# A minibinder for a PadR family regulator

The binder covers a surface made of helices rich in lysine and arginine, together with strands and loops bearing aromatic side chains. That surface belongs to a PadR family transcriptional regulator from Bacillaceae.

Target sequence: MFEKTYRVLSLVAALGVVHGRKKLQKTAFLLQHWGTDLMSRFSYHFYGPYSADLQAAVRDLVDRELLQEEQEKGSYVYRITEKGQAFIRKWEGQFGGEHPFAIPQELLERLQGQSAPFLELLSTYAFLLETGDDPEEARKKAQRLKPHLAPLVDEVIRFYEEVRA

Starting binder, 77 residues: GYAEEAQELVPQAEELLKVVDGEDREVLQLHLKNLQQMANIDNQPPDVRGDPEEDEEFMKANLQASAQFIQELKARQ

Structure prediction before any mutation:
Amino acid sequence: MFEKTYRVLSLVAALGVVHGRKKLQKTAFLLQHWGTDLMSRFSYHFYGPYSADLQAAVRDLVDRELLQEEQEKGSYVYRITEKGQAFIRKWEGQFGGEHPFAIPQELLERLQGQSAPFLELLSTYAFLLETGDDPEEARKKAQRLKPHLAPLVDEVIRFYEEVRA
Amino acid sequence: GYAEEAQELVPQAEELLKVVDGEDREVLQLHLKNLQQMANIDNQPPDVRGDPEEDEEFMKANLQASAQFIQELKARQ
């Protein structure tokens, strides 16, 4: 019941200030793709894989005042509140300070360092692999789906393989 | 706008689905899903829409990608 709440809140806390729903969704998808279970289901969307139940969890966190939501020029900005920080401390305290779930900070920082176009192509490539394509098929389909991002494809695949290794 | 342009492309993608197969069909189905989402963007909940500047650039690029793909398929038919 509260485990998903905790995990999603932990992601936002690790990000600090979340600028934009698309970046949150792509980041969450990629973390989950690589094994950080956010208890969310992703499906294909034109700006990258999207999870309605992740967004519902974010809305629930805002309704519970664990996150603050602001709108800046039509972009949504999320920040953890003091109540949210207290929730994390209480939840983790129930495990003697060693909760089995952890946000992979190094991976998160590498993802935060990438441009939105890079993350769009990376998440598209990862999604195609999840749905059954081998790497060559996923590369080709990603290029045909996103020709405007095709110049990034070699860099994206290199990044993907580095994380996988 | 971009939603109206996407709406115009939907029936063209649907017609091509009647005659394409293999990988072309798989990619066309994804483009069609993209076009349908773009055509209905104003009916999406606010939490699907994002930064207005990023959304416009995103919409333009993805619409052009789908339009280009449709033209390439038509040329092969």

Nothing here was made or tested in a laboratory, so all structures and binding effects are predictions. Each mutant is built on the baseline, the best binder so far, and its mutations carry forward only if it scores above that baseline.

## Pro46→Glu + Asp47→Asn + Asp51→Glu

What happens when charges move around the binder's third helix? Pro46 grazes target Arg21, Asp47 forms a salt bridge with target Arg59, and Asp51 rests on target Ser75.

The change is predicted to be neutral. Glu46 pairs with Arg21 and Glu51 hydrogen-bonds to the target backbone, perhaps offsetting the lost Arg59 bridge.

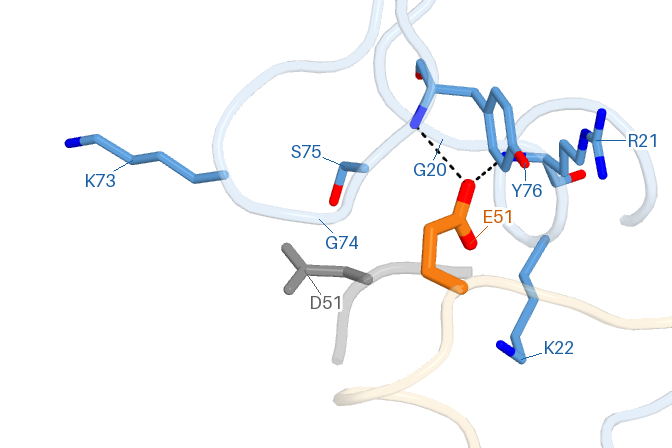
Asp51→Glu near target Arg21, Ser75 and Tyr76, with the old side chain gray, the new one orange and target residues blue. Only one of the repeated predictions is pictured each time, with dashes for its possible hydrogen bonds; the discussion ignores those that don't recur across predictions.

## Glu26→Ile + His31→Gln + Ala61→Ile

How does the binder fare with two isoleucines and a glutamine? Glu26 pairs with target Lys141, His31 hydrogen-bonds to the backbone of target Arg144, and Ala61 touches target His148.

This mutant scores far below the baseline. Ile26 hardly reaches Lys141, and binder Asn34 lets go of target Tyr44, but Gln31 and Ile61 keep the old contacts. These shifts do not readily explain so large a drop.

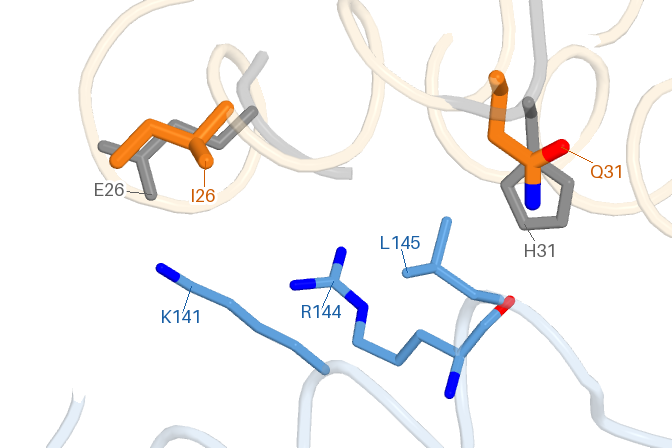
His31→Gln and Glu26→Ile beside target Lys141, Arg144 and Leu145.

## Val27→Tyr + Leu30→Tyr

What do aromatic rings do in the binder's second helix? Val27 lies against target Lys141 and Arg144, and Leu30 against target Tyr44 and Leu145.

They are predicted to impair binding. Both keep those partners and Tyr30 adds target Leu128, but binder Glu23 loses several contacts, suggesting that the bulk disturbs how the helix sits.

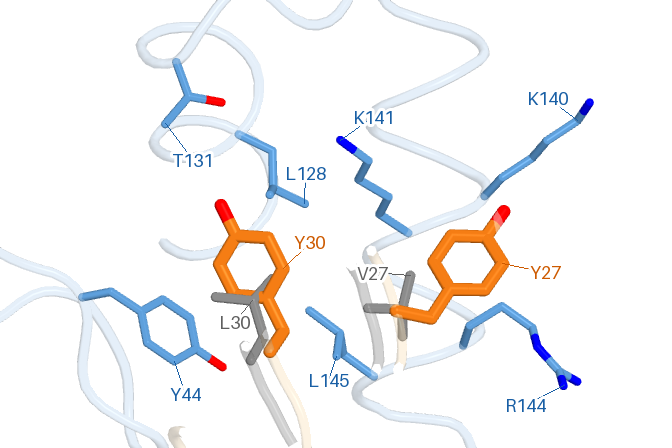
Leu30→Tyr and Val27→Tyr among target Tyr44, Leu128, Lys141, Arg144 and Leu145.

## His31→Ser + Met38→Leu

What follows from shortening two side chains? His31 bonds to target Arg144 and leans on target Leu145, while Met38 meets target Phe46.

The result is a predicted loss. Leu38 still meets Phe46, but Ser31 gives up the hydrogen bond and most of the packing. That may contribute, though the leucine could also be responsible.

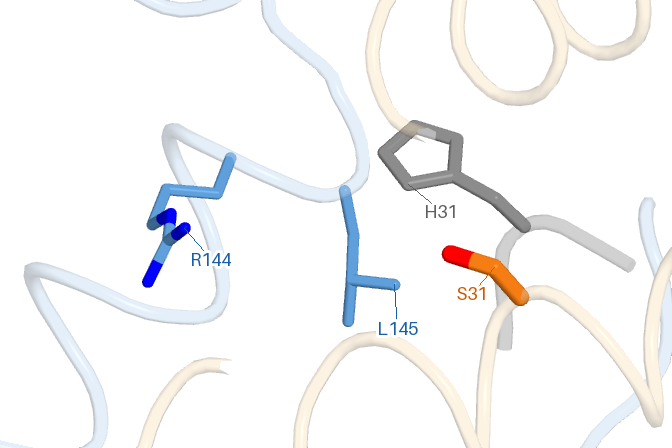
His31→Ser next to target Arg144 and Leu145.

## Glu26→Gln + Phe58→Trp + Ala61→Val

How is a set of conservative swaps received? Glu26 pairs with target Lys141, Phe58 sits against target Phe46, Tyr47 and Glu120, and Ala61 touches target His148.

The mutant scores level with the baseline. Gln26 trades the salt bridge for a hydrogen bond, and Trp58 adds one to Glu120. Each new residue keeps its packing partners, which probably explains the tie.

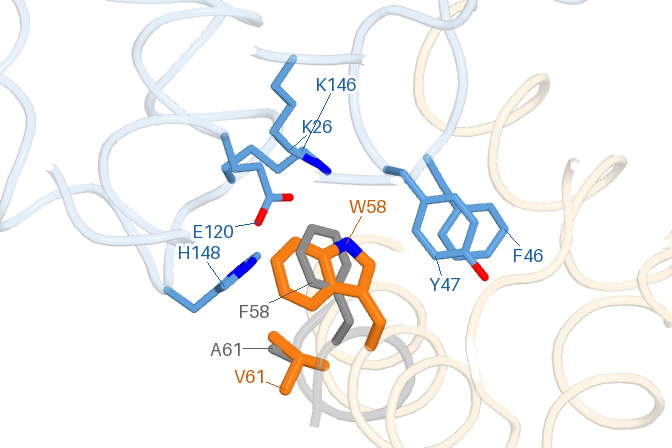
Phe58→Trp and Ala61→Val near target Phe46, Tyr47, Glu120 and His148.

## Met38→Leu + Asn62→Tyr

What happens when both these neighbors of target Phe46 change? Binder Met38 and Asn62 each touch its ring, and Asn62 also hydrogen-bonds to target Lys146.

The pair is predicted to be deleterious. Leu38 stays on Phe46, while Tyr62 reaches target Tyr47, Glu120 and His148 but drops the Lys146 bond. Wider contact may not make up for a small, well-placed polar group.

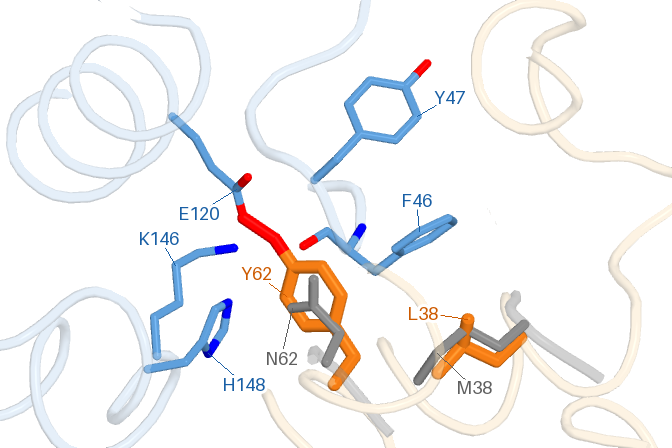
Asn62→Tyr and Met38→Leu around target Phe46, Tyr47, Glu120 and Lys146.

## Glu23→Asn + Val27→Ile + Glu54→Asn

What is the effect of removing two acids and enlarging a valine? Glu23 forms salt bridges with target Lys140 and Arg144, Val27 lies on target Lys141 and Arg144, and Glu54 has no stable partner.

Predicted binding is essentially unchanged. Asn23 loses the bridges, Ile27 packs as valine did, and binder Glu72 picks up Arg144. These ion pairs may be interchangeable or worth little.

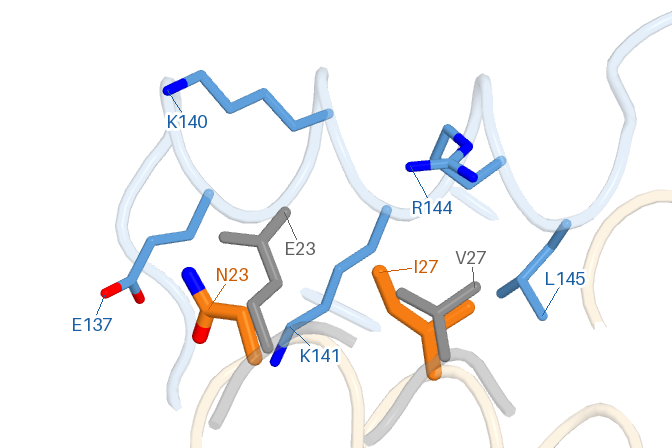
Val27→Ile and Glu23→Asn facing target Lys140, Lys141 and Arg144.

## Asp47→Gln + Asp51→Val + Asn62→Trp

How does a less polar binder perform? Asp47 pairs with target Arg59, Asp51 touches target Ser75, and Asn62 contacts target Phe46 and Lys146.

A large predicted loss follows. The Arg59 bridge disappears, Val51 shifts to target Tyr76, and Trp62 spreads onto target Tyr44 and Leu145 without bonding to Lys146. An earlier mutant lost that bridge harmlessly, so the bulky tryptophan is a likelier, though unproven, cause.

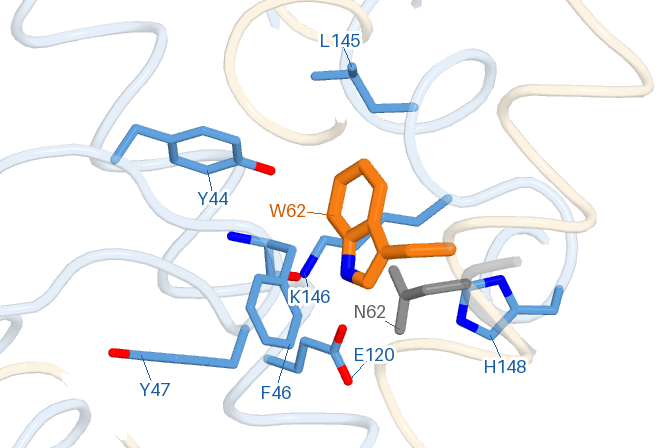
Asn62→Trp among target Tyr44, Phe46, Leu145 and Lys146.

## His31→Tyr + Met38→Trp + Asn62→Lys

What comes of two larger rings and a positive charge? His31 contacts target Arg144 and Leu145, Met38 target Phe46, and Asn62 target Phe46 and Lys146.

Together they are predicted to destabilize the complex. Tyr31 gains a backbone hydrogen bond, but Trp38 finds no lasting contact. Lys62 pairs with target Glu120 while sitting near Lys146, whose like charge may repel it.

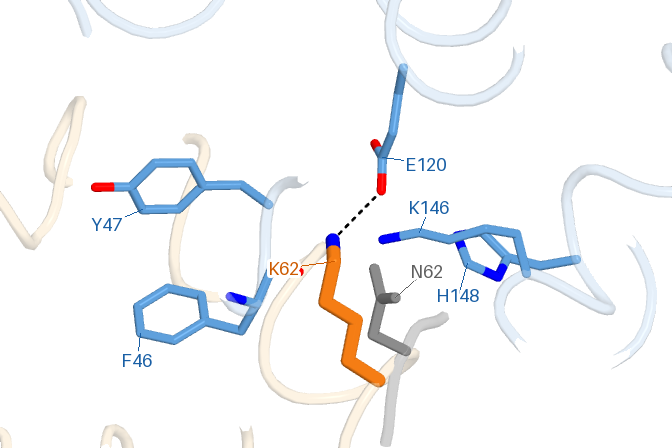
Asn62→Lys near target Glu120 and Lys146.

## Asn34→Ala + Gln37→Ile + Pro52→Leu

What if nonpolar side chains face the target's aromatic stretch? Asn34 hydrogen-bonds to target Tyr44, Gln37 to the backbone of target Tyr44 and Phe46, and Pro52 skims target Gly74.

The mutant scores above the baseline and replaces it. Ala34 and Leu52 rest on Phe46, Ile37 rests on target His45, and Leu52's backbone bonds to target Tyr47. Hydrophobic packing seems to suit these rings better than the lost hydrogen bonds did, although no single mutation can be credited.

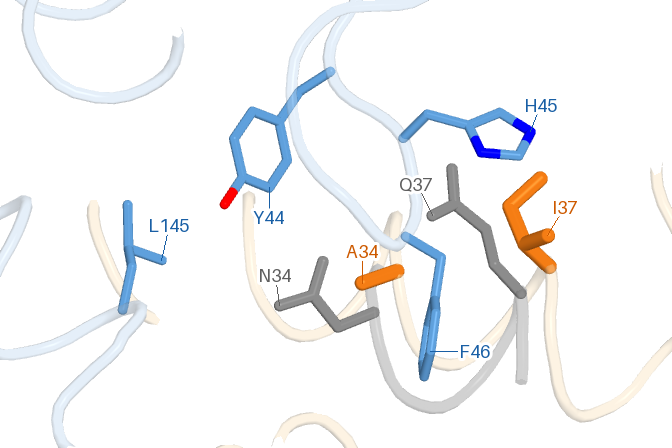
Gln37→Ile and Asn34→Ala against target Tyr44, His45 and Phe46.

## Glu23→Trp + Ile37→Asn + Asn62→Tyr

How does the new baseline respond to two aromatics and an amide? Glu23 pairs with target Lys140 and Arg144, Ile37 touches target His45, and Asn62 now bonds to target Glu120 and Lys146.

The combination is predicted to be strongly deleterious. Trp23 packs without salt bridges, Asn37 hydrogen-bonds to His45, and Tyr62 again loses Lys146. Replacing Asn62 is a recurring suspect, and restoring polarity at 37 may add to the cost.

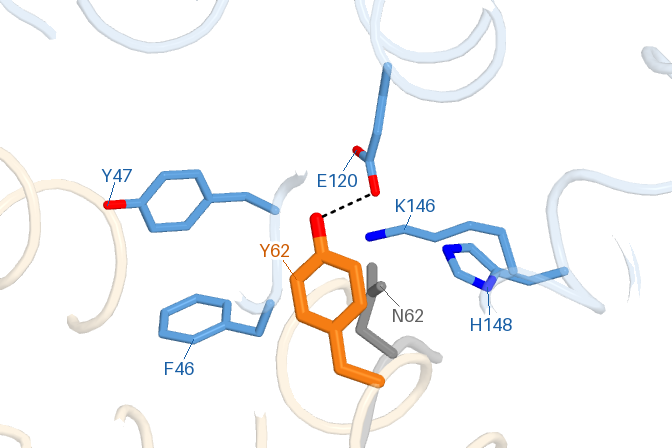
Asn62→Tyr beside target Phe46, Tyr47, Glu120, Lys146 and His148.

## Glu26→Tyr + Met38→Tyr + Glu54→Tyr

What do three tyrosines bring? Glu26 pairs with target Lys141, Met38 touches target Phe46, and Glu54 brushes target Lys22 and Ser75.

The score falls far below the baseline. Tyr26 bonds to target Thr131, Tyr38 keeps Phe46, and Tyr54 lies on target Gly74 and Ser75. Binder Asn62 loses its bond to target Glu120, but the contacts give no clear explanation.

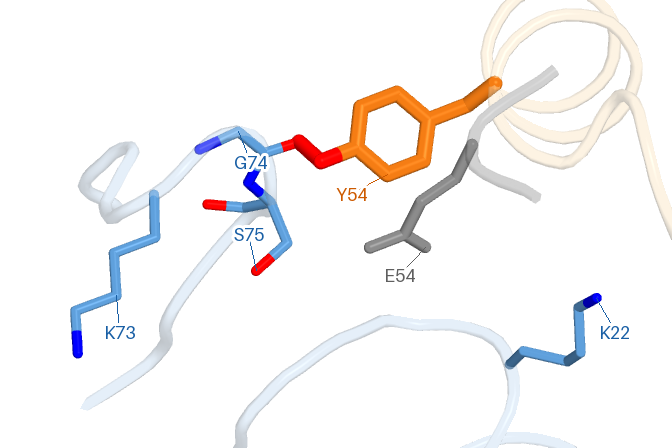
Glu54→Tyr near target Lys22, Gly74 and Ser75.

## Glu26→Asn + Asp51→Tyr

What happens when two acids become an amide and a ring? Glu26 pairs with target Lys141 but lies near the like-charged target Asp133, and Asp51 now touches target Arg21.

This is predicted to improve binding, and the mutant becomes the baseline. Asn26 barely reaches the target, whereas Tyr51 nestles among target Arg21, Lys22, Gln25, Phe46 and Tyr50. Filling that site plausibly drives the gain, perhaps helped by less repulsion from Asp133.

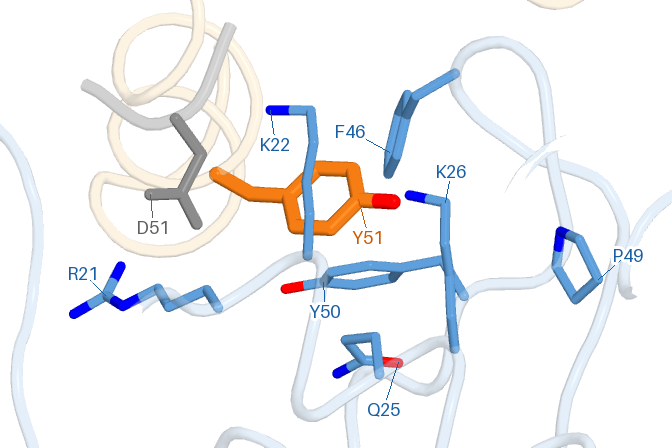
Asp51→Tyr among target Arg21, Lys22, Gln25, Phe46 and Tyr50.

## Leu35→Tyr + Phe58→Met + Arg76→Leu

What results from moving a ring and dropping a positive charge? Leu35 grazes target Tyr47, Phe58 meets target Lys22, Tyr47 and Glu120, and Arg76 sits near target Arg144.

There is no predicted gain or loss. Tyr35 and Leu76 make no consistent contact, while Met58 touches target Tyr47, Pro117 and Leu149. Position 58 appears to accept various large hydrophobic groups.

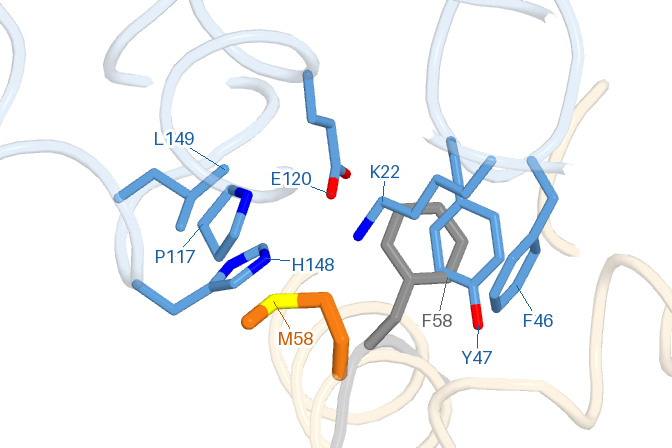
Phe58→Met near target Tyr47, Pro117, Glu120 and Leu149.

## Ala34→Glu + Glu54→Leu

What if one acid is added and another removed? Ala34 lies against target Phe46 and Tyr47, and Glu54 now hydrogen-bonds to the backbone of target Arg21, Lys22 and Tyr76.

The mutant scores far below the baseline, and its pose is too uncertain for contacts to be read. Glu34 may bury a charge against the rings, and leucine's side chain cannot accept hydrogen bonds, so either could be responsible.

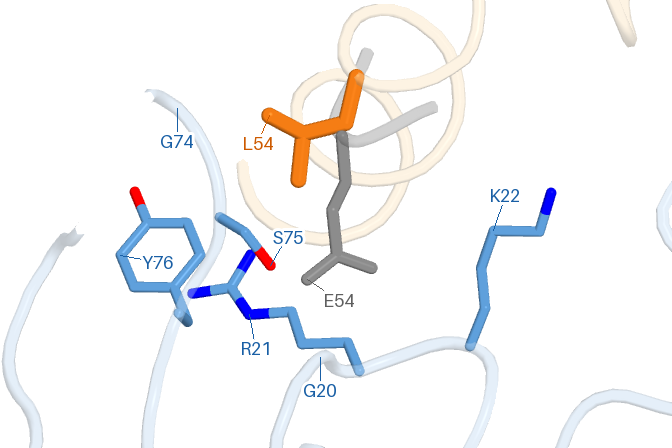
Glu54→Leu with target Arg21, Lys22 and Tyr76.

## Glu23→Ala + Asn26→Ile

How much does polarity matter at the start of the second helix? Glu23 pairs with target Lys140 and Arg144, while Asn26 skims target Lys141.

The swap is predicted to be neutral. Ala23 loses both bridges and Ile26 settles on Lys141, again suggesting that these ion pairs contribute little.

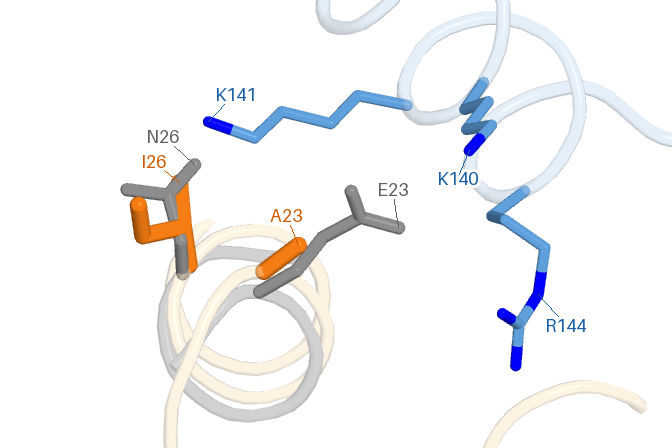
Glu23→Ala and Asn26→Ile opposite target Lys140, Lys141 and Arg144.

## What this target wants from a binder

The best design carries Glu26→Asn + Asn34→Ala + Gln37→Ile + Asp51→Tyr + Pro52→Leu. It scores far above the start, with a confidently predicted interface.

Final binder: GYAEEAQELVPQAEELLKVVDGEDRNVLQLHLKALQIMANIDNQPPDVRGYLEEDEEFMKANLQASAQFIQELKARQ

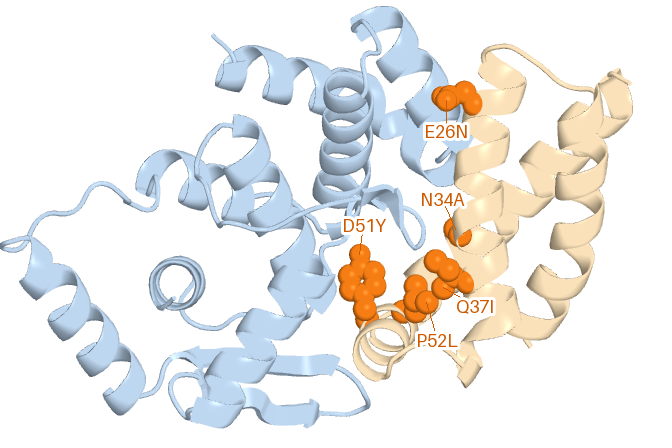
The final complex, with the target pale blue, the binder pale orange and side chains that differ from the start as orange spheres.

The predictions favor nonpolar packing around target His45, Phe46 and Tyr47: a small residue at binder position 34, aliphatic ones at 37 and 52, and a large hydrophobic one at 58. They also favor tyrosine at 51, between the target's rings and its Arg21 and Lys22. Because mutations came in groups, these individual preferences are inferences.

The binder's polar anchors appear to be His31, Asn62 and, in the final pose, Glu54. Every mutant replacing His31, Met38 or Asn62 scores below its baseline, so these are best kept. Salt bridges from positions 23 and 26 look dispensable. The predictions argue against paired tyrosines at 27 and 30, bulk or positive charge at 62, and an acid at 34 combined with leucine at 54.